# Editing a minibinder for a Streptomyces carrier domain-containing protein

The target is a carrier domain-containing protein from Streptomyces, possibly just one domain of it.

Target sequence: MSETAQNTEDLVLEQFRTYSGNGGMTATDDFFTAGGDSFTAVHASTAISALTGLDLAPSLLFAHRTARALAARIDDALPPGGTTEGTG

Starting binder: SNMSREEKIRKFLRKYGIKNAKDAEKLLEPVENFLEVLEEEYGDDEDMRKIIKRVRREKKELEEALEFLKAQ

Structure prediction before any mutation:
């Protein structure tokens, strides 16, 4: 049962949609070809940082340009992430 | 062409909600910072090359808008 899997992808996609102005964007669309740009990337990365508690450099958005890719990167960086359980 | 440049800048300002020079400066600072990081860390990365060029162009556009606002 993976009900507890994080919805990081949905969080990121919502911000990508909001700041790109493209409500139809999917998790596999490239932010910069689907309506985003450097200015909206600044705002999106700031919003995502605030929502996740991470200090995400905007350059990560440029390196991980889809919501799915960035969410995967965030999950790796979020809380000592797969390691808190020890026995799991 | 003159009118086109001013109209282009006004369209840019409206698109990003930039109302004054202070707004433009607040946006320019992070753009300059991450462009520097992109060039240093990803300058040789083929996938990033087009993005870096695009960010340079966008930074220049914001700089022109800032100059316009200062001249008001």
């Amino acid at each position: 049962m993976s009900e507890t899997a994080q919805n990081t992808e949905d969080l990121v996609l919502e911000q990508f949609r909001t700041y790109s102005g493209n409500g139809g964007m999917t998790a596999t669309d490239d932010f910069f070809t689907a309506g985003g740009d450097s200015f909206t990337a600044v705002h999106a990365s700031t919003a995502i940082s605030a929502l996740t508690g991470l200090d995400l450099a905007p350059s990560l958005l440029f390196a991980h340009r889809t919501a799915r890719a960035l969410a995967a990167r965030i999950d790796d960086a979020l809380p000592p992430g797969g390691t808190t359980e020890g026995t799991g | 062409s003159n009118m086109s440049r001013e109209e282009k800048i006004r369209k840019f300002l409206r698109k990003y909600g930039i109302k004054n020079a202070k707004d433009a400066e607040k946006l320019l600072e992070p753009v300059e910072n991450f462009l520097e990081v992109l060039e240093e860390e990803y300058g040789d990365d083929e996938d990033m090359r087009k993005i870096i060029k695009r960010v340079r162009r966008e930074k220049k556009e914001l700089e022109e808008a800032l100059e316009f606002l200062k001249a008001q």

All structures and outcomes here come from computation, and none has been measured in an experiment.

## Round 1: Phe34→Leu

Phe34, in the binder's second helix, rests against the target's Ser38, Val42, Pro58 and Phe62. With leucine in its place, predicted binding improves greatly over the starting design, and this variant becomes the current lead.

Leu34 trades the target's Val42 for Ser59 and keeps the other contacts, while binder Arg54 loses a hydrogen bond to the backbone of target Phe32. A smaller, branched side chain may let the helix settle more comfortably.

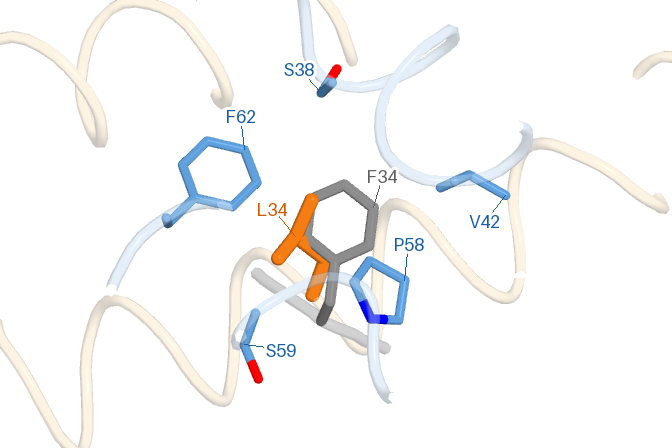
Phe34→Leu, with the old side chain in gray, the new one in orange, and target Ser38, Val42, Pro58, Ser59 and Phe62 in blue. Here and below, any dashes link polar atoms that lie close in one sampled model; only those that persist from model to model count as bonds in the text.

## Round 2: Leu62→Met

Leu62, in the binder's third helix, touches the target's Phe39. The methionine variant is predicted to bind much less tightly than the current lead.

Met62 still reaches that ring, but binder Leu34 loses contact with target Ser38. The flexible, unbranched chain probably fills the space less snugly than leucine.

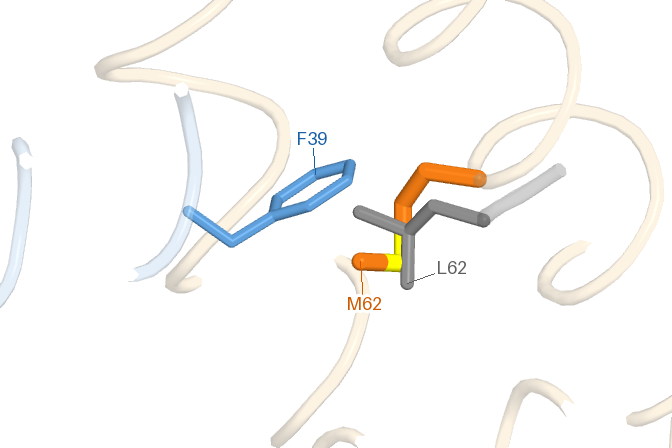
Leu62→Met beside target Phe39.

## Round 3: Leu62→Phe

The same binder leucine, lying against target Phe39, now becomes aromatic. After this edit, the binder is expected to show a large loss in affinity, so Leu62 stays.

The new ring also touches Phe39, and the contacts alone don't explain the drop. With methionine failing too, leucine's shape seems to matter beyond its hydrophobicity.

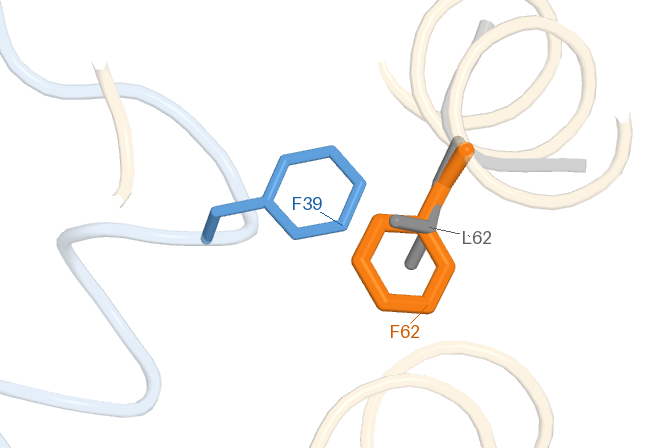
Leu62→Phe beside target Phe39.

## Round 4: Glu29→Ala

Glu29, in the binder's second helix, makes no lasting contact with the target. With alanine there, computed binding remains comparable to the current lead's, and the edit is not kept.

Ala29 doesn't engage the target either, which likely explains why removing the charge matters so little.

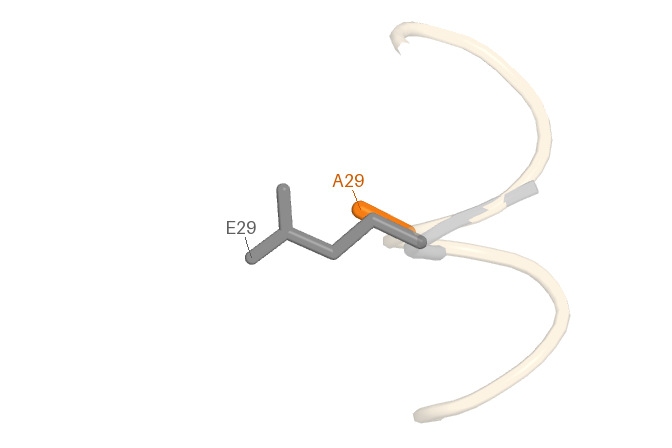
Glu29→Ala, with no target residue near enough to draw.

## Round 5: Ile51→His

Ile51, in the binder's third helix, lies against the target's Phe62 and Arg65. The histidine variant is predicted to bind more tightly and becomes the current lead, carrying Leu34 with it.

His51 keeps the same partners, while binder Leu34 loses its contact with target Ser38. The partners don't explain the gain, though a flat, polar ring may suit a spot between an aromatic ring and a charged group.

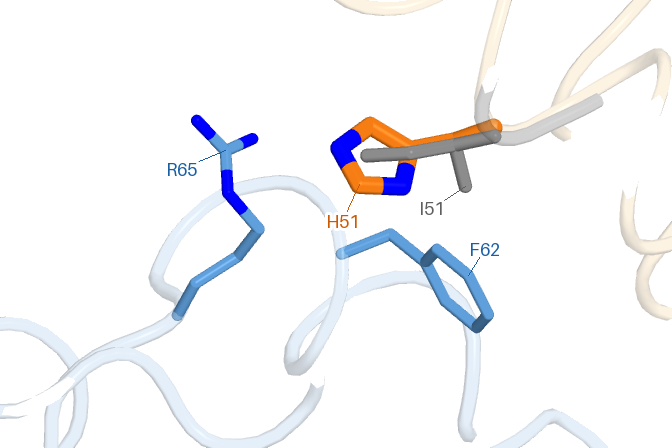
Ile51→His beside target Phe62 and Arg65.

## Round 6: Phe12→Tyr

Phe12, in the binder's first helix, meets the target's Phe39, and tyrosine adds a hydroxyl to it. The binder is expected to lose a great deal of affinity relative to the current lead.

Tyr12 still meets that ring, but binder Leu27 parts from target Val42, and binder Val37 from target Ser59. Making room for the hydroxyl may shift the wider interface.

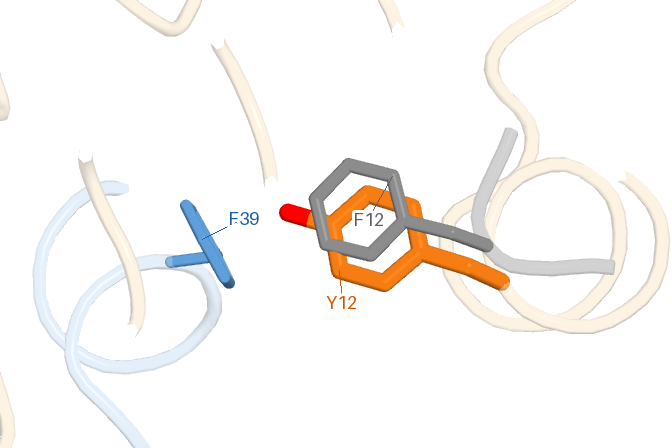
Phe12→Tyr beside target Phe39.

## Round 7: Glu58→Gly

Glu58, in the binder's third helix, hydrogen-bonds to the backbone and side chain of target Ser38. It also touches target Phe39 and sits near the like charge of target Asp37. With glycine there, modelled binding deteriorates sharply.

Gly58 only grazes Phe39, and the hydrogen bonds are gone. They probably outweigh any charge repulsion, and glycine may also loosen the helix.

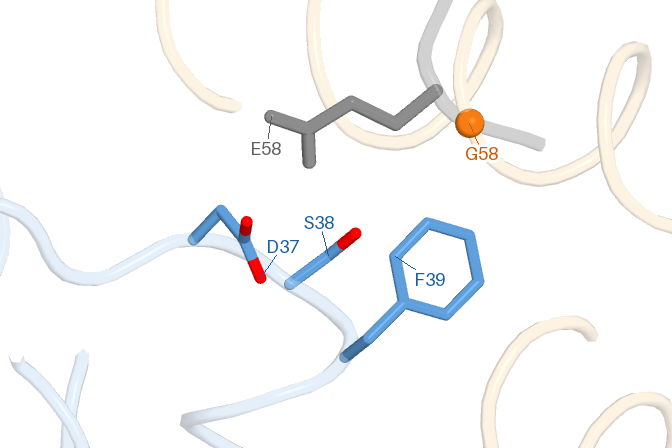
Glu58→Gly beside target Asp37, Ser38 and Phe39.

## Round 8: Glu58→Tyr

Tyrosine puts a large, neutral side chain where binder Glu58 bonds to target Ser38. This variant is predicted to bind far less tightly than the current lead.

Its placement on the target is too uncertain for contacts to be read. One possibility is that the ring cannot fit or reproduce glutamate's hydrogen bonds.

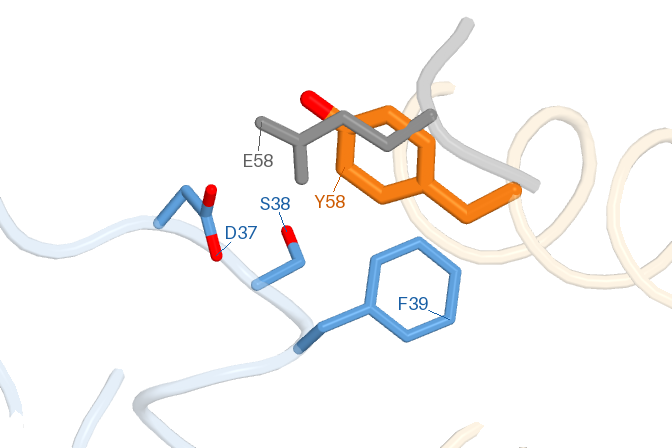
Glu58→Tyr with target Asp37, Ser38 and Phe39.

## Round 9: Val55→Thr

Val55, in the binder's third helix, touches the target's Ser38 and Phe62. With the similarly shaped threonine, the binder is expected to roughly match the current lead's affinity, and valine stays.

Thr55 hydrogen-bonds to Ser38 but gives up valine's packing. The gain and loss may cancel.

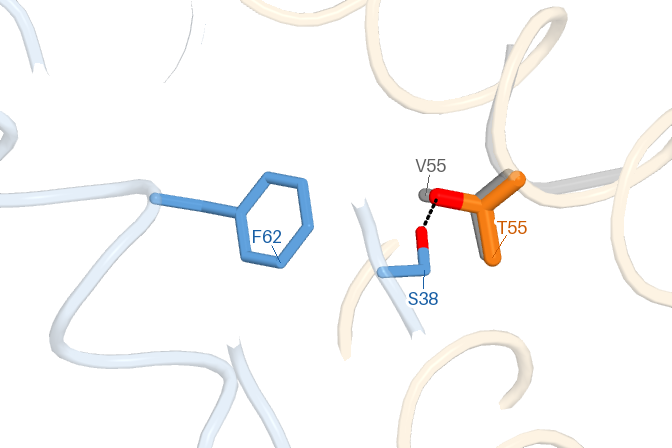
Val55→Thr beside target Ser38 and Phe62.

## Round 10: Tyr16→Phe

Tyr16, in the binder's first helix, leans on target Asp37 and Phe39 and hydrogen-bonds to the aspartate. Once its hydroxyl is removed, predicted binding worsens greatly.

Phe16 keeps the packing without the hydrogen bond, and binder Leu34 regains contact with target Ser38. The missing bond is the likeliest cause, since a carboxylate at an interface benefits from a donor.

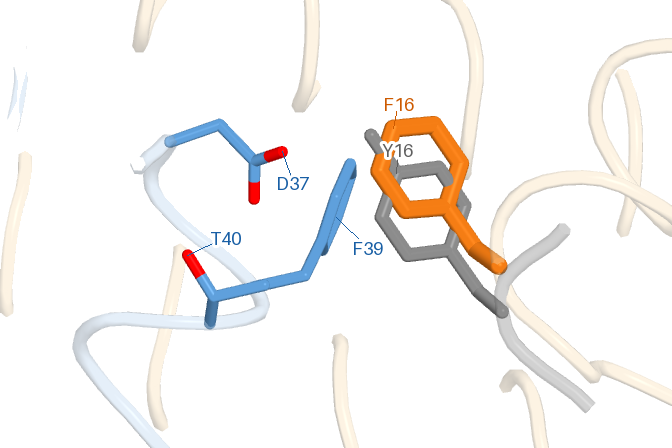
Tyr16→Phe beside target Asp37, Phe39 and Thr40.

## Round 11: Leu34→Tyr

In the current lead, Leu34 contacts the target's Pro58, Ser59 and Phe62. The tyrosine variant is computed to bind much more weakly.

Tyr34 retains only Phe62. Binder Val37 loses target Ser59, and binder Leu38 and Met48 lose target Phe62, while binder Pro30 and Val31 pick up target Pro58 and Ser38, respectively. As with the original phenylalanine, a ring seems too bulky here, and this one appears to shift the binder.

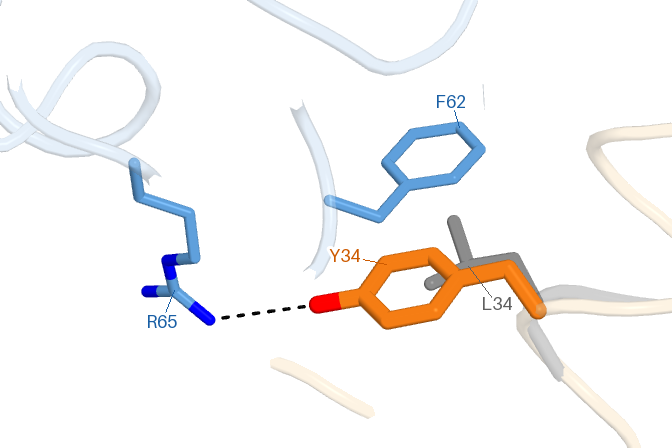
Leu34→Tyr near target Phe62 and Arg65, with the old binder laid onto the new pose.

## Round 12: Leu27→Phe

Leu27, in the binder's second helix, sits against the target's Phe39 and Val42. After the change to phenylalanine, affinity is expected to fall far below the current lead's.

Phe27 keeps Phe39 but exchanges Val42 for the target's His43. The larger ring may be unable to tuck in where leucine does.

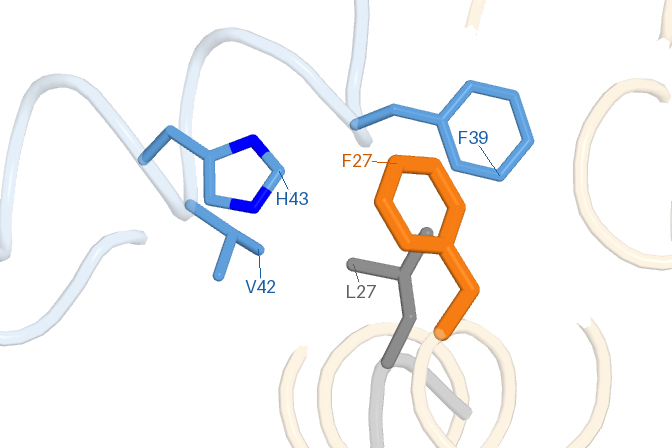
Leu27→Phe beside target Phe39, Val42 and His43.

## Round 13: Leu38→His

Leu38, further along the binder's second helix, touches the target's Ser59 and Phe62. With histidine there, modelled binding deteriorates steeply.

His38 has the same neighbors, so the contacts offer no explanation. Burying a polar ring against this part of target Phe62 may be costly, even though histidine is favored at binder position 51.

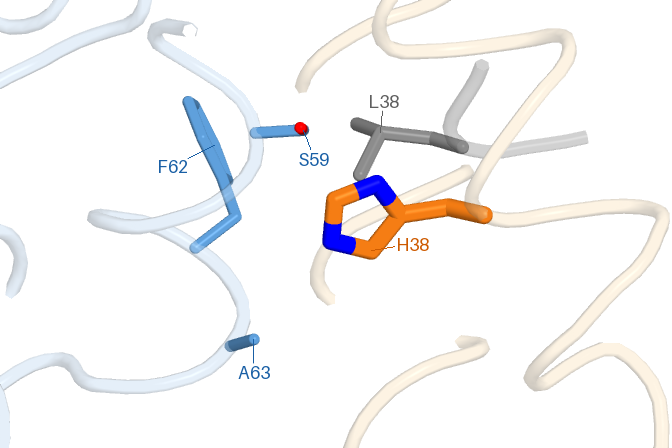
Leu38→His beside target Ser59, Phe62 and Ala63.

## Round 14: Glu58→Asn

Binder Glu58, which bonds to target Ser38 next to Asp37, becomes a shorter, neutral amide. This variant is predicted to hold the target much less tightly than the current lead does.

Asn58 still touches target Phe39 and bonds to the Ser38 side chain, but misses its backbone. Together with glycine and tyrosine, this suggests that the site needs glutamate's reach and its backbone hydrogen bond.

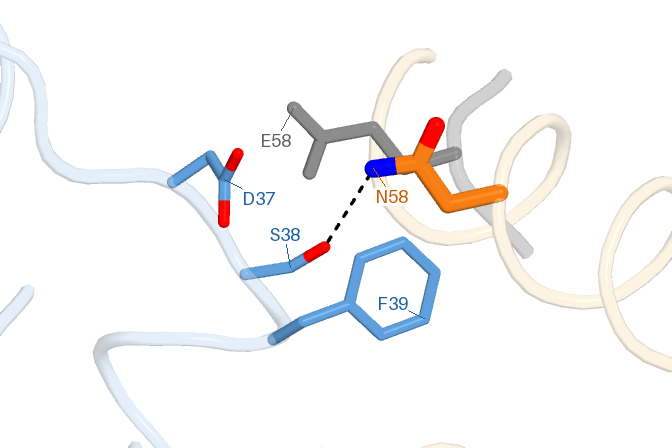
Glu58→Asn beside target Asp37, Ser38 and Phe39.

## Round 15: Tyr16→Trp

Binder Tyr16, which bonds to target Asp37 and touches Phe39, is exchanged for a larger aromatic. The binder is expected to show a large loss in affinity.

Trp16 touches those residues and target Thr40 as well, yet makes no hydrogen bond to Asp37. Phenylalanine lacks the same bond, and extra surface apparently cannot replace it.

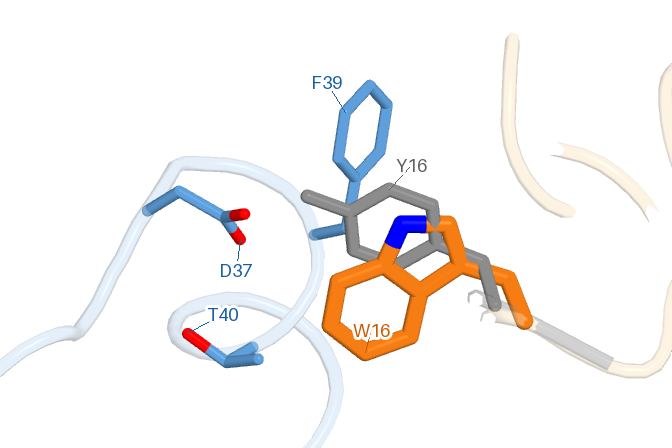
Tyr16→Trp beside target Asp37, Phe39 and Thr40.

## Round 16: Leu27→Asp

Aspartate brings a negative charge to where binder Leu27 meets target Phe39 and Val42. Predicted binding declines, and the current lead stands.

Asp27 loses those contacts and merely brushes target His43. Like phenylalanine, it gives up Val42, suggesting that this patch prefers a medium-sized aliphatic side chain.

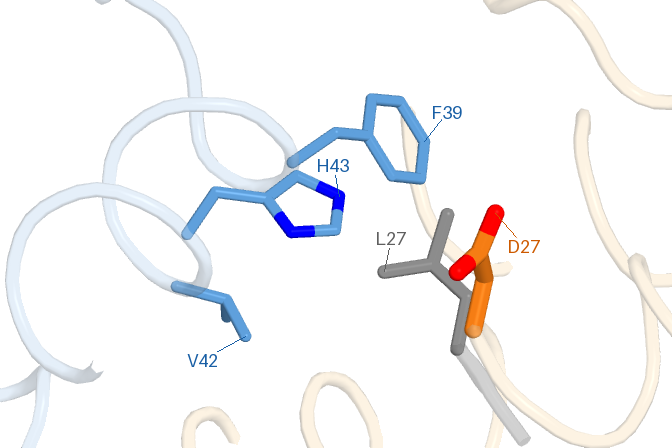
Leu27→Asp beside target Phe39, Val42 and His43.

## The final design

The best design overall comes from round 5 and carries Phe34→Leu and Ile51→His. It is predicted to bind far better than the starting binder, and its interface is modelled with confidence.

Final binder: SNMSREEKIRKFLRKYGIKNAKDAEKLLEPVENLLEVLEEEYGDDEDMRKHIKRVRREKKELEEALEFLKAQ

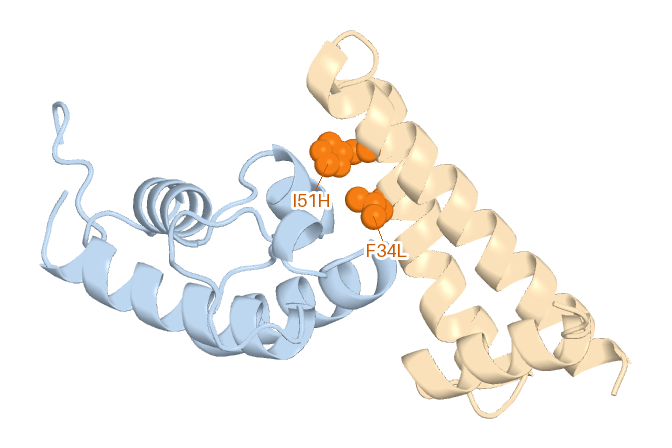
The final complex, with the target in pale blue, the binder in pale orange, and the side chains from Phe34→Leu and Ile51→His as orange spheres.

## What this target wants from a binder

The predictions favor closely fitted packing around the target's Phe39 and Phe62. Binder Phe12, Tyr16, Leu27, Val31 and Leu62 gather around the first, while binder Leu34, Leu38, Met48, His51 and Val55 cover the second. Among the residues tried, leucine does best at binder positions 27, 34, 38 and 62, phenylalanine at 12, and histidine at 51. That histidine also touches target Arg65, which forms a salt bridge with binder Asp47, a pairing no edit tests.

They also favor specific hydrogen bonds: binder Tyr16 to target Asp37, and binder Glu58 to the backbone and side chain of target Ser38, despite the nearby like charge. Binder position 29 tolerates alanine and 55 tolerates threonine, with no predicted gain.

On the binder, the predictions argue against aromatic rings at 27, 34 and 62, methionine at 62, added polarity at 12, 27 and 38, and replacements at 16 or 58 that sacrifice those hydrogen bonds.